Scientist: The target is an Lrp/AsnC family transcriptional regulator from Candidatus Bathyarchaeota: MPIAFVLINAEIGSEGEVLQALRDIEGIEEAYSVYGVYDIVAKVKAESMDKLKDIVTWRIRRLNKVRSTLTMIVIEEMQR

The starting antibody Fv is: VH: EVQLQQSGTVLARPGASVKMSCKASGYVFAEHDQHWVKQRPGQGLEWIGTIDQQEGFTSYNQKFKGKAKLTAVTSASTAYMEVSSLTNEDSAVYYCTRDEWSGGEVLDYWGQGTSVTVSS VL: DVLMTQTPLSLPVSLGDQASISCRSSQSLKGSTGVNLLEWYLQKPGQSPKLLIYKGSERASGVPDRFSGSGSGTDFTLKISRVEAEDLGVYYCFQGYQKPTFGGGTKLEIK

Folding the sequences together gives this model.
């Protein structure tokens, strides 16, 4: 299943609101508030690349108070 | 001033392809998605697909997957749509429109439309 | 996919009448923050569609205040308090909550 990490910037003071809103989005496995250039990192997993792109475009980027996003598609996961 | 200038009328034969353009001005092209919408004569609006110029993502209405292909040239601020294997059902006006997601408006500016007529 | 149903399909009016157009979605368009991702567009004869209302009830820039949007979740209404000749055309509701879909359209025309 395709996986991506989506970096999210929120309007100032809205970081917590955006983080909580991510809970309602199907396909988001994990989300974290972070310190740095971006405010939130979300791990997105979907049944197809098309579904993954739709989650980013129509669910994450449509959240109130989201200013910008950057999507990083996972190519390979570390093996133990 | 935001403007979306679409390419001119196309007269095409069945089985051909057409590639139409949508040139954007008055805003930073890469910061907004572009949508394409079909309207047959006397019929309603039908969403074809969306392209994210910044990341290159495309999202299609399943009906148009394989029929329409969305591309963009960011340095020219121009979005393109190619419609292939033309039939009479593809005769329509095709609109490009800008997605304004950060302002709460979705399709805030529309091009003038490109008329495609497919005749045998 | 989200189905958008508009009623009526045709709405004959006299100038100065109040008009009301309904849009119903197959699922809620209300996000977790309470925002309804529902828009209304007007397409005048021979023209491109033009945004009237976004977020269910917010008027786009330059739209007269005789246009108002209301509703929430799955049921939305566009009202025109006093119809003018420039208001004639086809009205579409639209959802961008998920992969976009349009309603079937409502033609506002002179009785």
């Amino acid at each position: 299943m395709p996986i991506a990490f989506v970096l999210i910037n929120a309007e100032i003071g809205s970081e917590g609101e955006v983080l909580q809103a991510l809970r309602d989005i199907e396909g988001i496995e994990e989300a974290y508030s972070v310190y740095g250039v971006y405010d939130i990192v979300a791990k997105v997993k979907a049944e197809s690349m098309d579904k993954l792109k739709d989650i980013v475009t129509w669910r994450i980027r449509r959240l109130n108070k989201v200013r910008s996003t950057l999507t990083m598609i996972v190519i390979e996961e570390m093996q133990r | 001033e935001v403007q979306l200038q679409q390419s001119g009328t196309v007269l095409a034969r069945p089985g051909a392809s057409v590639k139409m353009s949508c040139k954007a001005s008055g805003y930073v092209f890469a910061e907004h998605d572009q949508h394409w919408v079909k309207q047959r004569p006397g019929q309603g609006l039908e969403w074809i697909g969306t392209i994210d110029q910044q990341e290159g993502f495309t999202s299609y209405n399943q009906k148009f997957k394989g029929k329409a292909k969305l591309t963009a040239v960011t340095s020219a601020s121009t979005a393109y749509m190619e419609v292939s294997s033309l039939t009479n059902e593809d005769s329509a006006v095709y609109y490009c429109t800008r997605d304004e997601w950060s302002g709460g408006e979705v399709l805030d500016y529309w091009g003038q439309g490109t008329s495609v007529t497919v005749s045998s | 996919d989200v189905l958008m149903t508009q009623t009526p399909l045709s709405l004959p009016v006299s100038l100065g009448d109040q008009a009301s157009i309904s849009c119903r979605s197959s699922q809620s368009l209300k996000g977790s923050t309470g925002v309804n991702l529902l828009e209304w567009y007007l397409q005048k004869p021979g023209q491109s569609p033009k945004l009237l209302i976004y977020k269910g009830s917010e008027r786009a820039s330059g739209v007269p205040d005789r246009f108002s949007g209301s509703g929430s979740g799955t049921d939305f209404t566009l009202k025109i308090s006093r119809v003018e000749a420039e208001d004639l055309g086809v009205y579409y509701c639209f959802q961008g909550y998920q992969k976009p879909t349009f309603g079937g359209g409502t033609k506002l025309e002179i009785k």

Where do they meet?

Colleague: Mainly along the target helix bearing Asp54, Trp58 and Arg61, the following loop, and the strand from Arg67 to Thr71. Numbering is sequential along each chain; antibody residues carry VH or VL, and unmarked residues are the target's. Every structure and outcome here is a prediction, with no affinity measurement behind it.

Scientist: After VH Asp33Gln/VH Ser59Lys/VL Lys99Val, does binding go down?

Colleague: Yes, predicted binding falls sharply. Originally VH Asp33 forms a salt bridge with Arg61, while VH Ser59 and VL Lys99 hold Asp54 by a hydrogen bond and a salt bridge. The variant cannot be placed reliably, and no single replacement can be blamed. The start remains the working design.

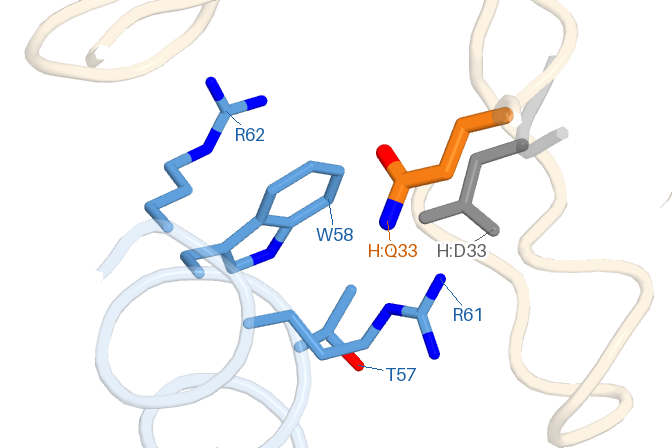
VH Asp33Gln, old side chain gray and new orange, with target Thr57, Trp58, Arg61 and Arg62 in blue. These views use one predicted model apiece and draw its polar contacts as dashes; the text follows the consensus of the predictions, so the two can differ.

Scientist: Does the VH Trp101Leu variant lose affinity?

Colleague: No, it gains predicted affinity and becomes the working design. Tryptophan lies against Arg61 and Ser68, whereas leucine only grazes Arg61 and Arg62. VH Asp52 gains contacts with Thr57 and Arg61, so the smaller side chain may let its neighbours settle closer.

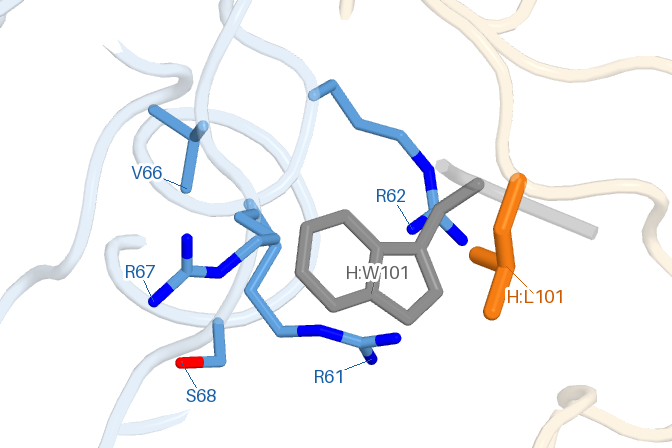
VH Trp101Leu with target Arg61, Arg62 and Ser68.

Scientist: How does VH Asp33Glu/VL Gly96Ser affect the favourability of binding?

Colleague: It drops steeply in the prediction. Aspartate pairs with both Arg61 and Arg62, but the longer glutamate keeps only Arg61, and VH Asp52 loses Thr57. VL position 96 skims Trp58 and Arg62 either way. The extra length may fit poorly, though neither replacement is isolated.

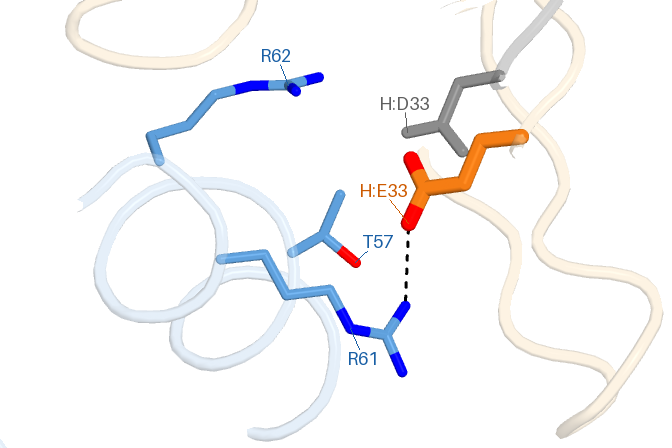
VH Asp33Glu with target Thr57, Arg61 and Arg62.

Scientist: How does VL Lys99Pro alter recognition?

Colleague: Predicted recognition worsens. Proline gives up lysine's salt bridge to Asp54 and its contact with Trp58. VL Gln98 meets Trp58 instead, apparently without making up the loss.

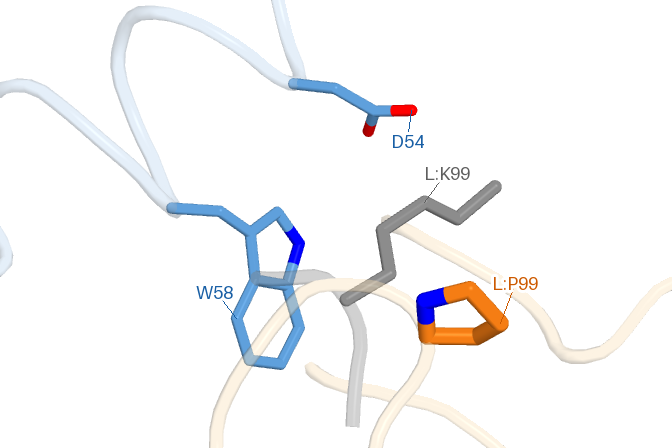
VL Lys99Pro with target Asp54 and Trp58.

Scientist: Does VH Gln54Leu bind less or more tightly than the working design?

Colleague: Far less tightly, as modelled. Glutamine hydrogen-bonds to Arg61 and to the side chain and backbone of Thr69, and rests against Ser68. Leucine keeps no lasting contact, suggesting this spot needs a side chain that can form those bonds.

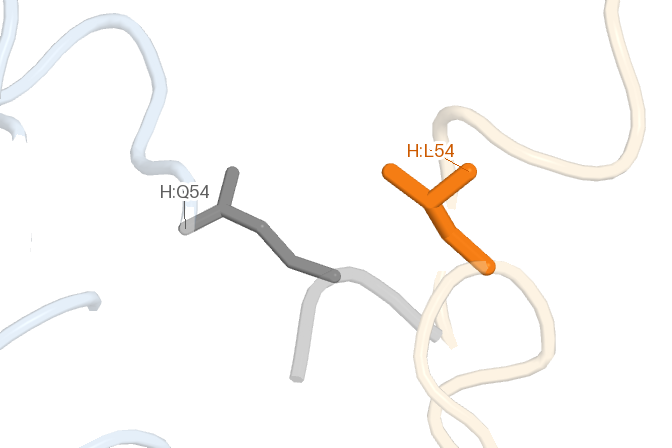
VH Gln54Leu, with the old binder laid onto the new pose and no target residue close enough to draw.

Scientist: Does binding fall with VH Phe57Ile?

Colleague: Yes, it is predicted to fall. The ring covers Lys53, Val56 and Thr71, while isoleucine misses Val56. Nearby hydrogen bonds to Thr57 and Arg61 also disappear, so the ring may help seat its loop.

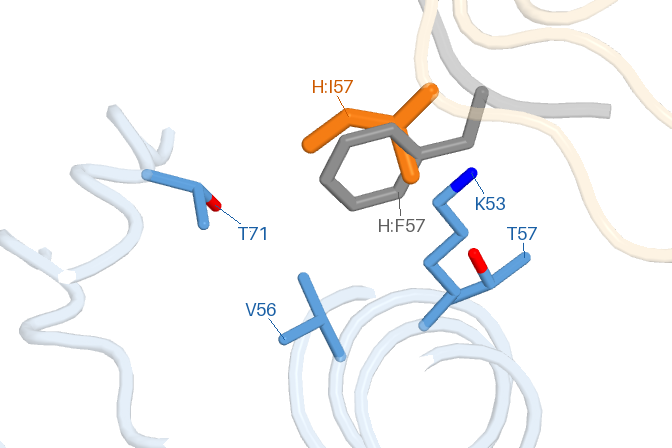
VH Phe57Ile with target Lys53, Val56 and Thr71.

Scientist: Does VH Phe57Ile/VH Gly103Ser cost affinity?

Colleague: Yes, computed affinity is lower than the working design's. Isoleucine again misses Val56, and the same hydrogen bonds go. Neither glycine nor serine at VH position 103 engages the target consistently.

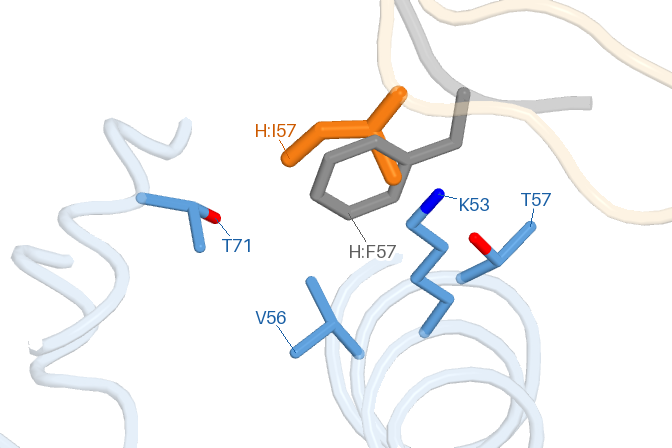
VH Phe57Ile with target Lys53, Val56, Thr57 and Thr71.

Scientist: What does VH Phe57Ala/VL Gln98Glu do to the energetics of binding?

Colleague: Predicted binding becomes much less favourable. Alanine loses all the ring's contacts, and VL position 98 moves from Arg59 to Trp58. That fits a need for bulk at VH position 57, although the glutamate may share the blame.

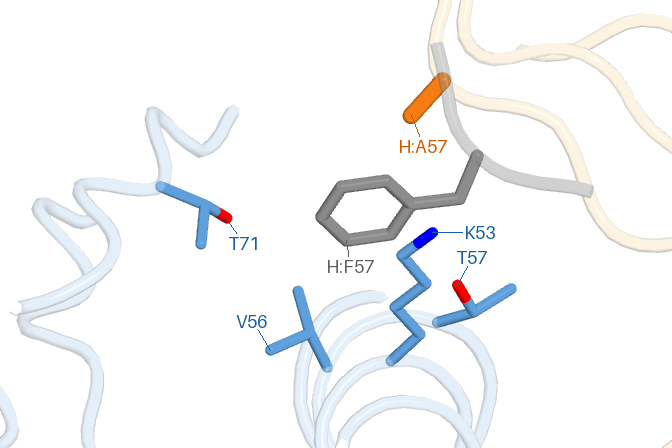
VH Phe57Ala with target Lys53, Val56 and Thr71.

Scientist: Does VL Pro100Ile change recognition?

Colleague: Modelled recognition is about the same, so proline stays. Both residues lie against Trp58, which seems to accept either nonpolar partner.

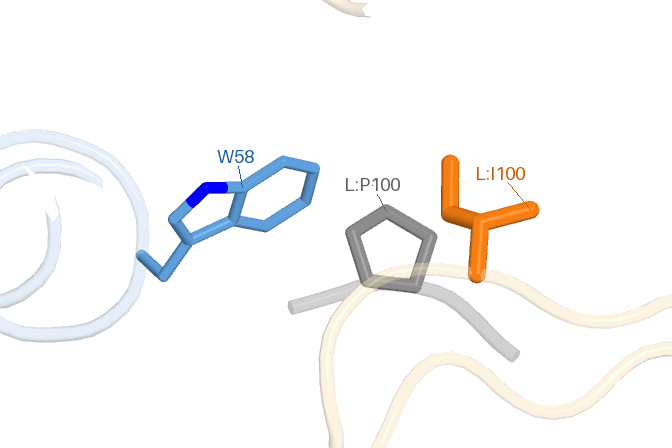
VL Pro100Ile with target Trp58.

Scientist: Is binding weaker or stronger with VH Phe29Tyr/VL Lys99Pro?

Colleague: About equal in the prediction, and neither is kept. Proline again loses Asp54 and Trp58, but VH Glu31 now pairs with Arg67 and VH Val106 meets Arg62. Since proline alone does harm, tyrosine may compensate indirectly; like the phenylalanine, it has no stable target contact.

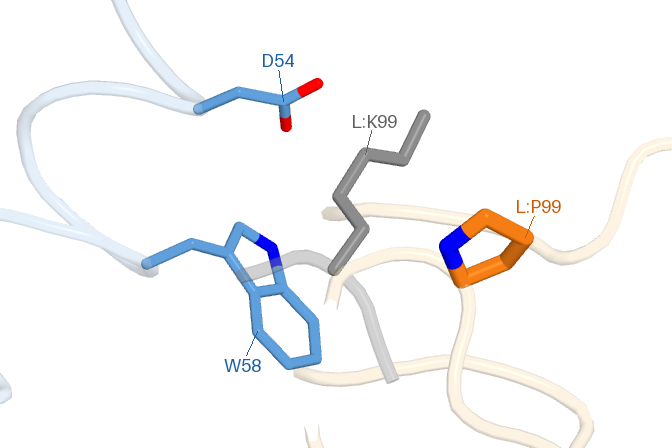
VL Lys99Pro with target Asp54 and Trp58.

Scientist: After VH Ser59Tyr/VL Tyr97Phe, does binding decline?

Colleague: No, predicted binding stays roughly level, and the working design stands. The new tyrosine trades serine's hydrogen bonds to Asp54 and Trp58 for broader packing and bonds to Thr57 and the Lys53 backbone. VL Phe97 loses the hydrogen bond to Arg59, and VH Lys65 loses Asp50. Gains and losses may cancel.

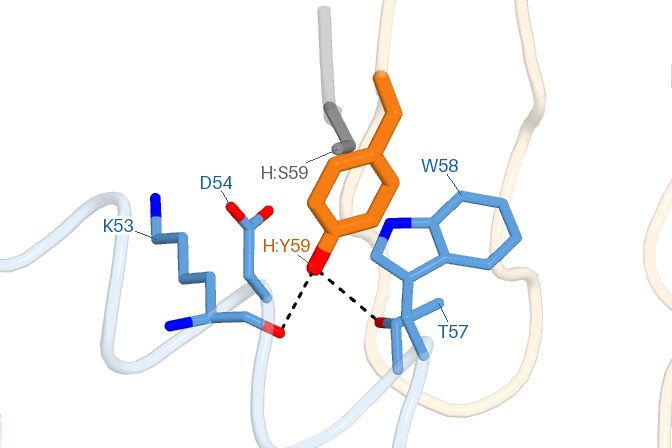
VH Ser59Tyr with target Lys53, Asp54, Thr57 and Trp58.

Scientist: Does VH Asp33Glu/VL Thr33Gln/VL Lys99Arg lose affinity?

Colleague: Yes, predicted affinity is lost, and the pose shifts. Glutamate keeps Arg61 but exchanges Arg62 for Lys53 and Thr57. Glutamine reaches Ala21, Leu63 and Asn64, where threonine hardly touches the target. Arginine retains Asp54 but loses Trp58. Their separate effects are unclear.

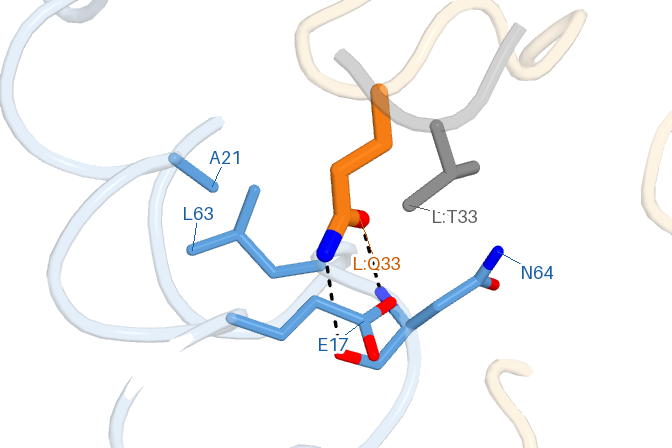
VL Thr33Gln with target Ala21, Leu63 and Asn64.

Scientist: How favourable is binding with VH Asp52Gln/VH Gln54Asp?

Colleague: Less favourable, as computed. The salt bridge to Arg61 moves from VH position 52 to 54, but VH Gln54's hydrogen bonds to Thr69 vanish, as does VH Glu55's. A weaker hold on the strand is a plausible cause.

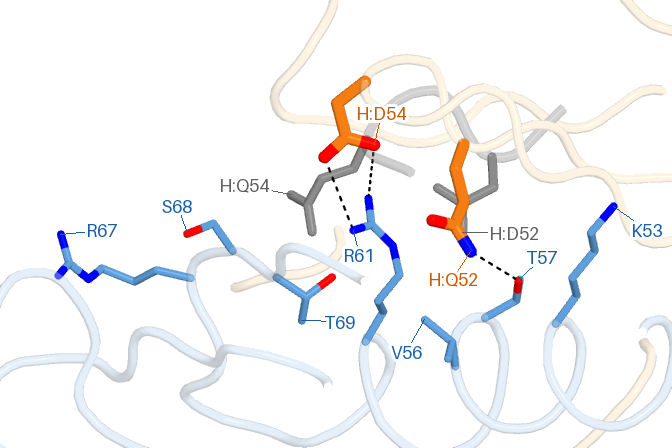
VH Asp52Gln/VH Gln54Asp with target Thr57, Arg61 and Thr69.

Scientist: What happens to recognition with VH Asp33Ile/VL Thr33Val?

Colleague: It is predicted to change little, so neither is adopted. Isoleucine forfeits the salt bridges to Arg61 and Arg62. Valine settles against Ala21 and VL Lys99 gains a bridge to Asp50, perhaps offsetting that loss.

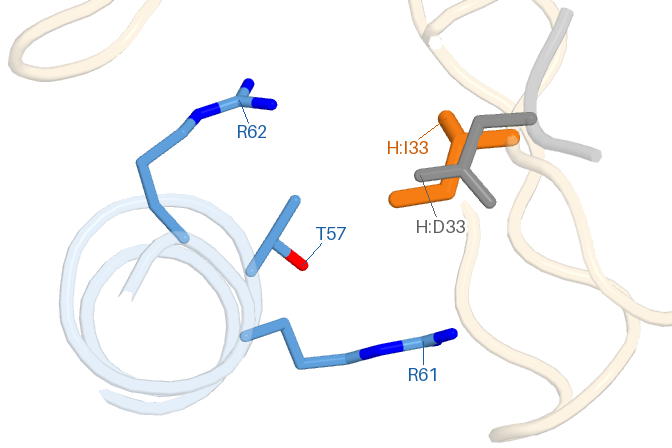
VH Asp33Ile with target Thr57, Arg61 and Arg62.

Scientist: Does VH Asp52Leu/VL Gly96Ser bind less or more tightly?

Colleague: More tightly by prediction, and both enter the working design. Leucine gives up aspartate's polar bonds but still lies against Thr57 and Arg61, whose side chains offer nonpolar surface too. Serine presses on Trp58, which glycine only brushes, and VH Ser102 gains hydrogen bonds to Glu11 and the Lys65 backbone. The credit belongs to the pair.

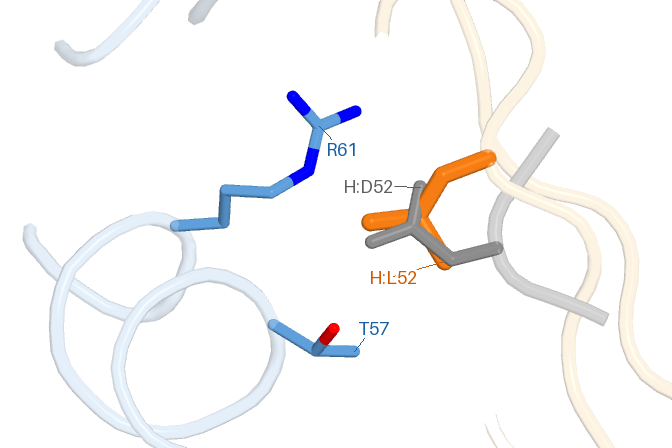
VH Asp52Leu with target Thr57 and Arg61.

Scientist: Does binding go down after VH Ser102Gly/VL Thr33Gln/VL Val35Ile?

Colleague: No, predicted binding goes up, and all three are kept. Glycine exchanges serine's contacts with Glu11 and Lys65 for a backbone hydrogen bond with Arg61. Glutamine extends beyond Ala21 to Leu63 and Asn64, bonding to the latter's backbone, and isoleucine reaches Asn64 where valine has no regular partner. Fuller coverage of this loop may explain the joint gain.

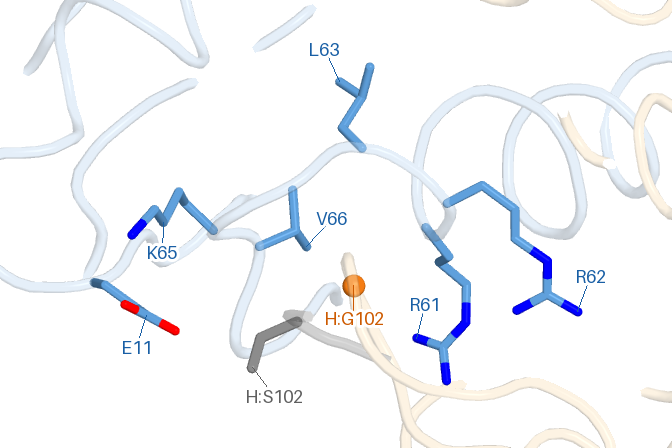
VH Ser102Gly with target Glu11, Arg61 and Lys65.

Scientist: How does VH Glu31Asp affect the favourability of binding?

Colleague: It is essentially unaffected in the model, so glutamate stays. Neither side chain holds the target, and new backbone bonds from VH Gly102 to Lys65 and Val66 bring no evident benefit.

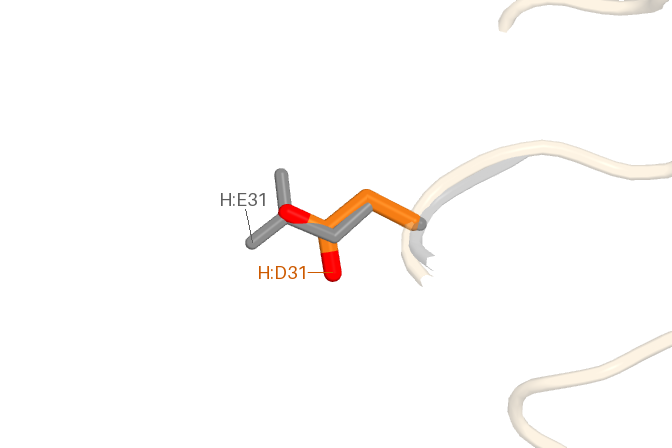
VH Glu31Asp, with no target residue close enough to draw.

Scientist: How does VL Ser32Asp alter recognition?

Colleague: Predicted recognition worsens. Aspartate gains a salt bridge to Arg59 and touches Ile25, but loses serine's hydrogen bond to the Ala21 backbone. VL Ile35 also leaves Asn64 and VL Leu37 leaves Arg62, so the losses seem to outweigh the new charge pair.

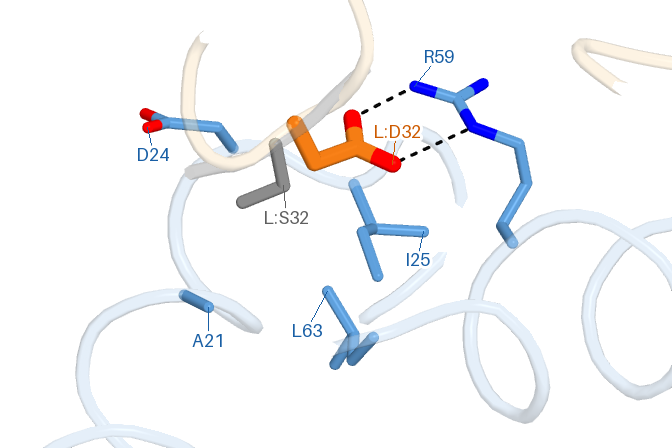
VL Ser32Asp with target Ala21, Ile25 and Arg59.

Scientist: Which design is best overall?

Colleague: The one carrying VH Asp52Leu/VH Trp101Leu/VH Ser102Gly and VL Thr33Gln/VL Val35Ile/VL Gly96Ser. It is predicted to bind far better than the start, with a confidently modelled interface: VH: EVQLQQSGTVLARPGASVKMSCKASGYVFAEHDQHWVKQRPGQGLEWIGTILQQEGFTSYNQKFKGKAKLTAVTSASTAYMEVSSLTNEDSAVYYCTRDELGGGEVLDYWGQGTSVTVSS VL: DVLMTQTPLSLPVSLGDQASISCRSSQSLKGSQGINLLEWYLQKPGQSPKLLIYKGSERASGVPDRFSGSGSGTDFTLKISRVEAEDLGVYYCFQSYQKPTFGGGTKLEIK

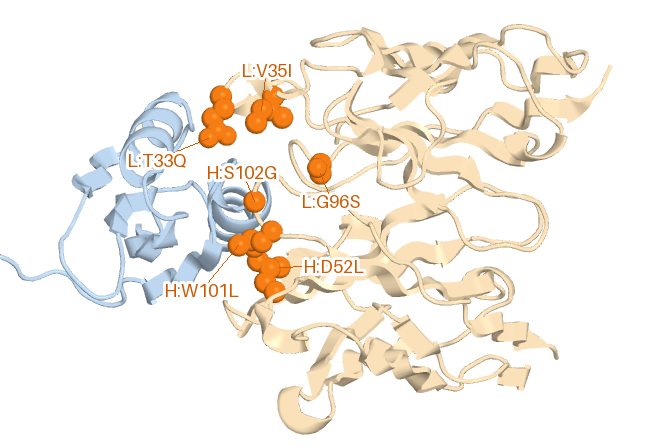
The final complex, target pale blue and binder pale orange, with side chains that differ from the start as orange spheres.

Scientist: What does this target want from a binder?

Colleague: The predictions favour close packing around Trp58, from VH His35, VH Trp47, VL Ser96 and VL Pro100, and leucines at VH positions 52 and 101 against Arg61. They favour an aromatic VH Phe57 over Lys53 and Val56, and polar VH Gln54 and VH Glu55 hydrogen-bonding to the strand.

Complementary charges accompany these: VH Asp33 and VH Asp99 face Arg61 and Arg62, and VL Lys99 faces Asp50 and Asp54. VL Ser32, VL Gln33 and VH Gly102 bond to the target's backbone.

The predictions argue against shrinking VH Phe57, making VH Gln54 nonpolar, placing aspartate at VL position 32, or introducing VL Lys99Pro alone. Both variants containing VH Asp33Glu also fare worse, though it is never isolated. Salt bridges alone are a poor guide, since predicted binding can rise when one is removed and fall when one is added.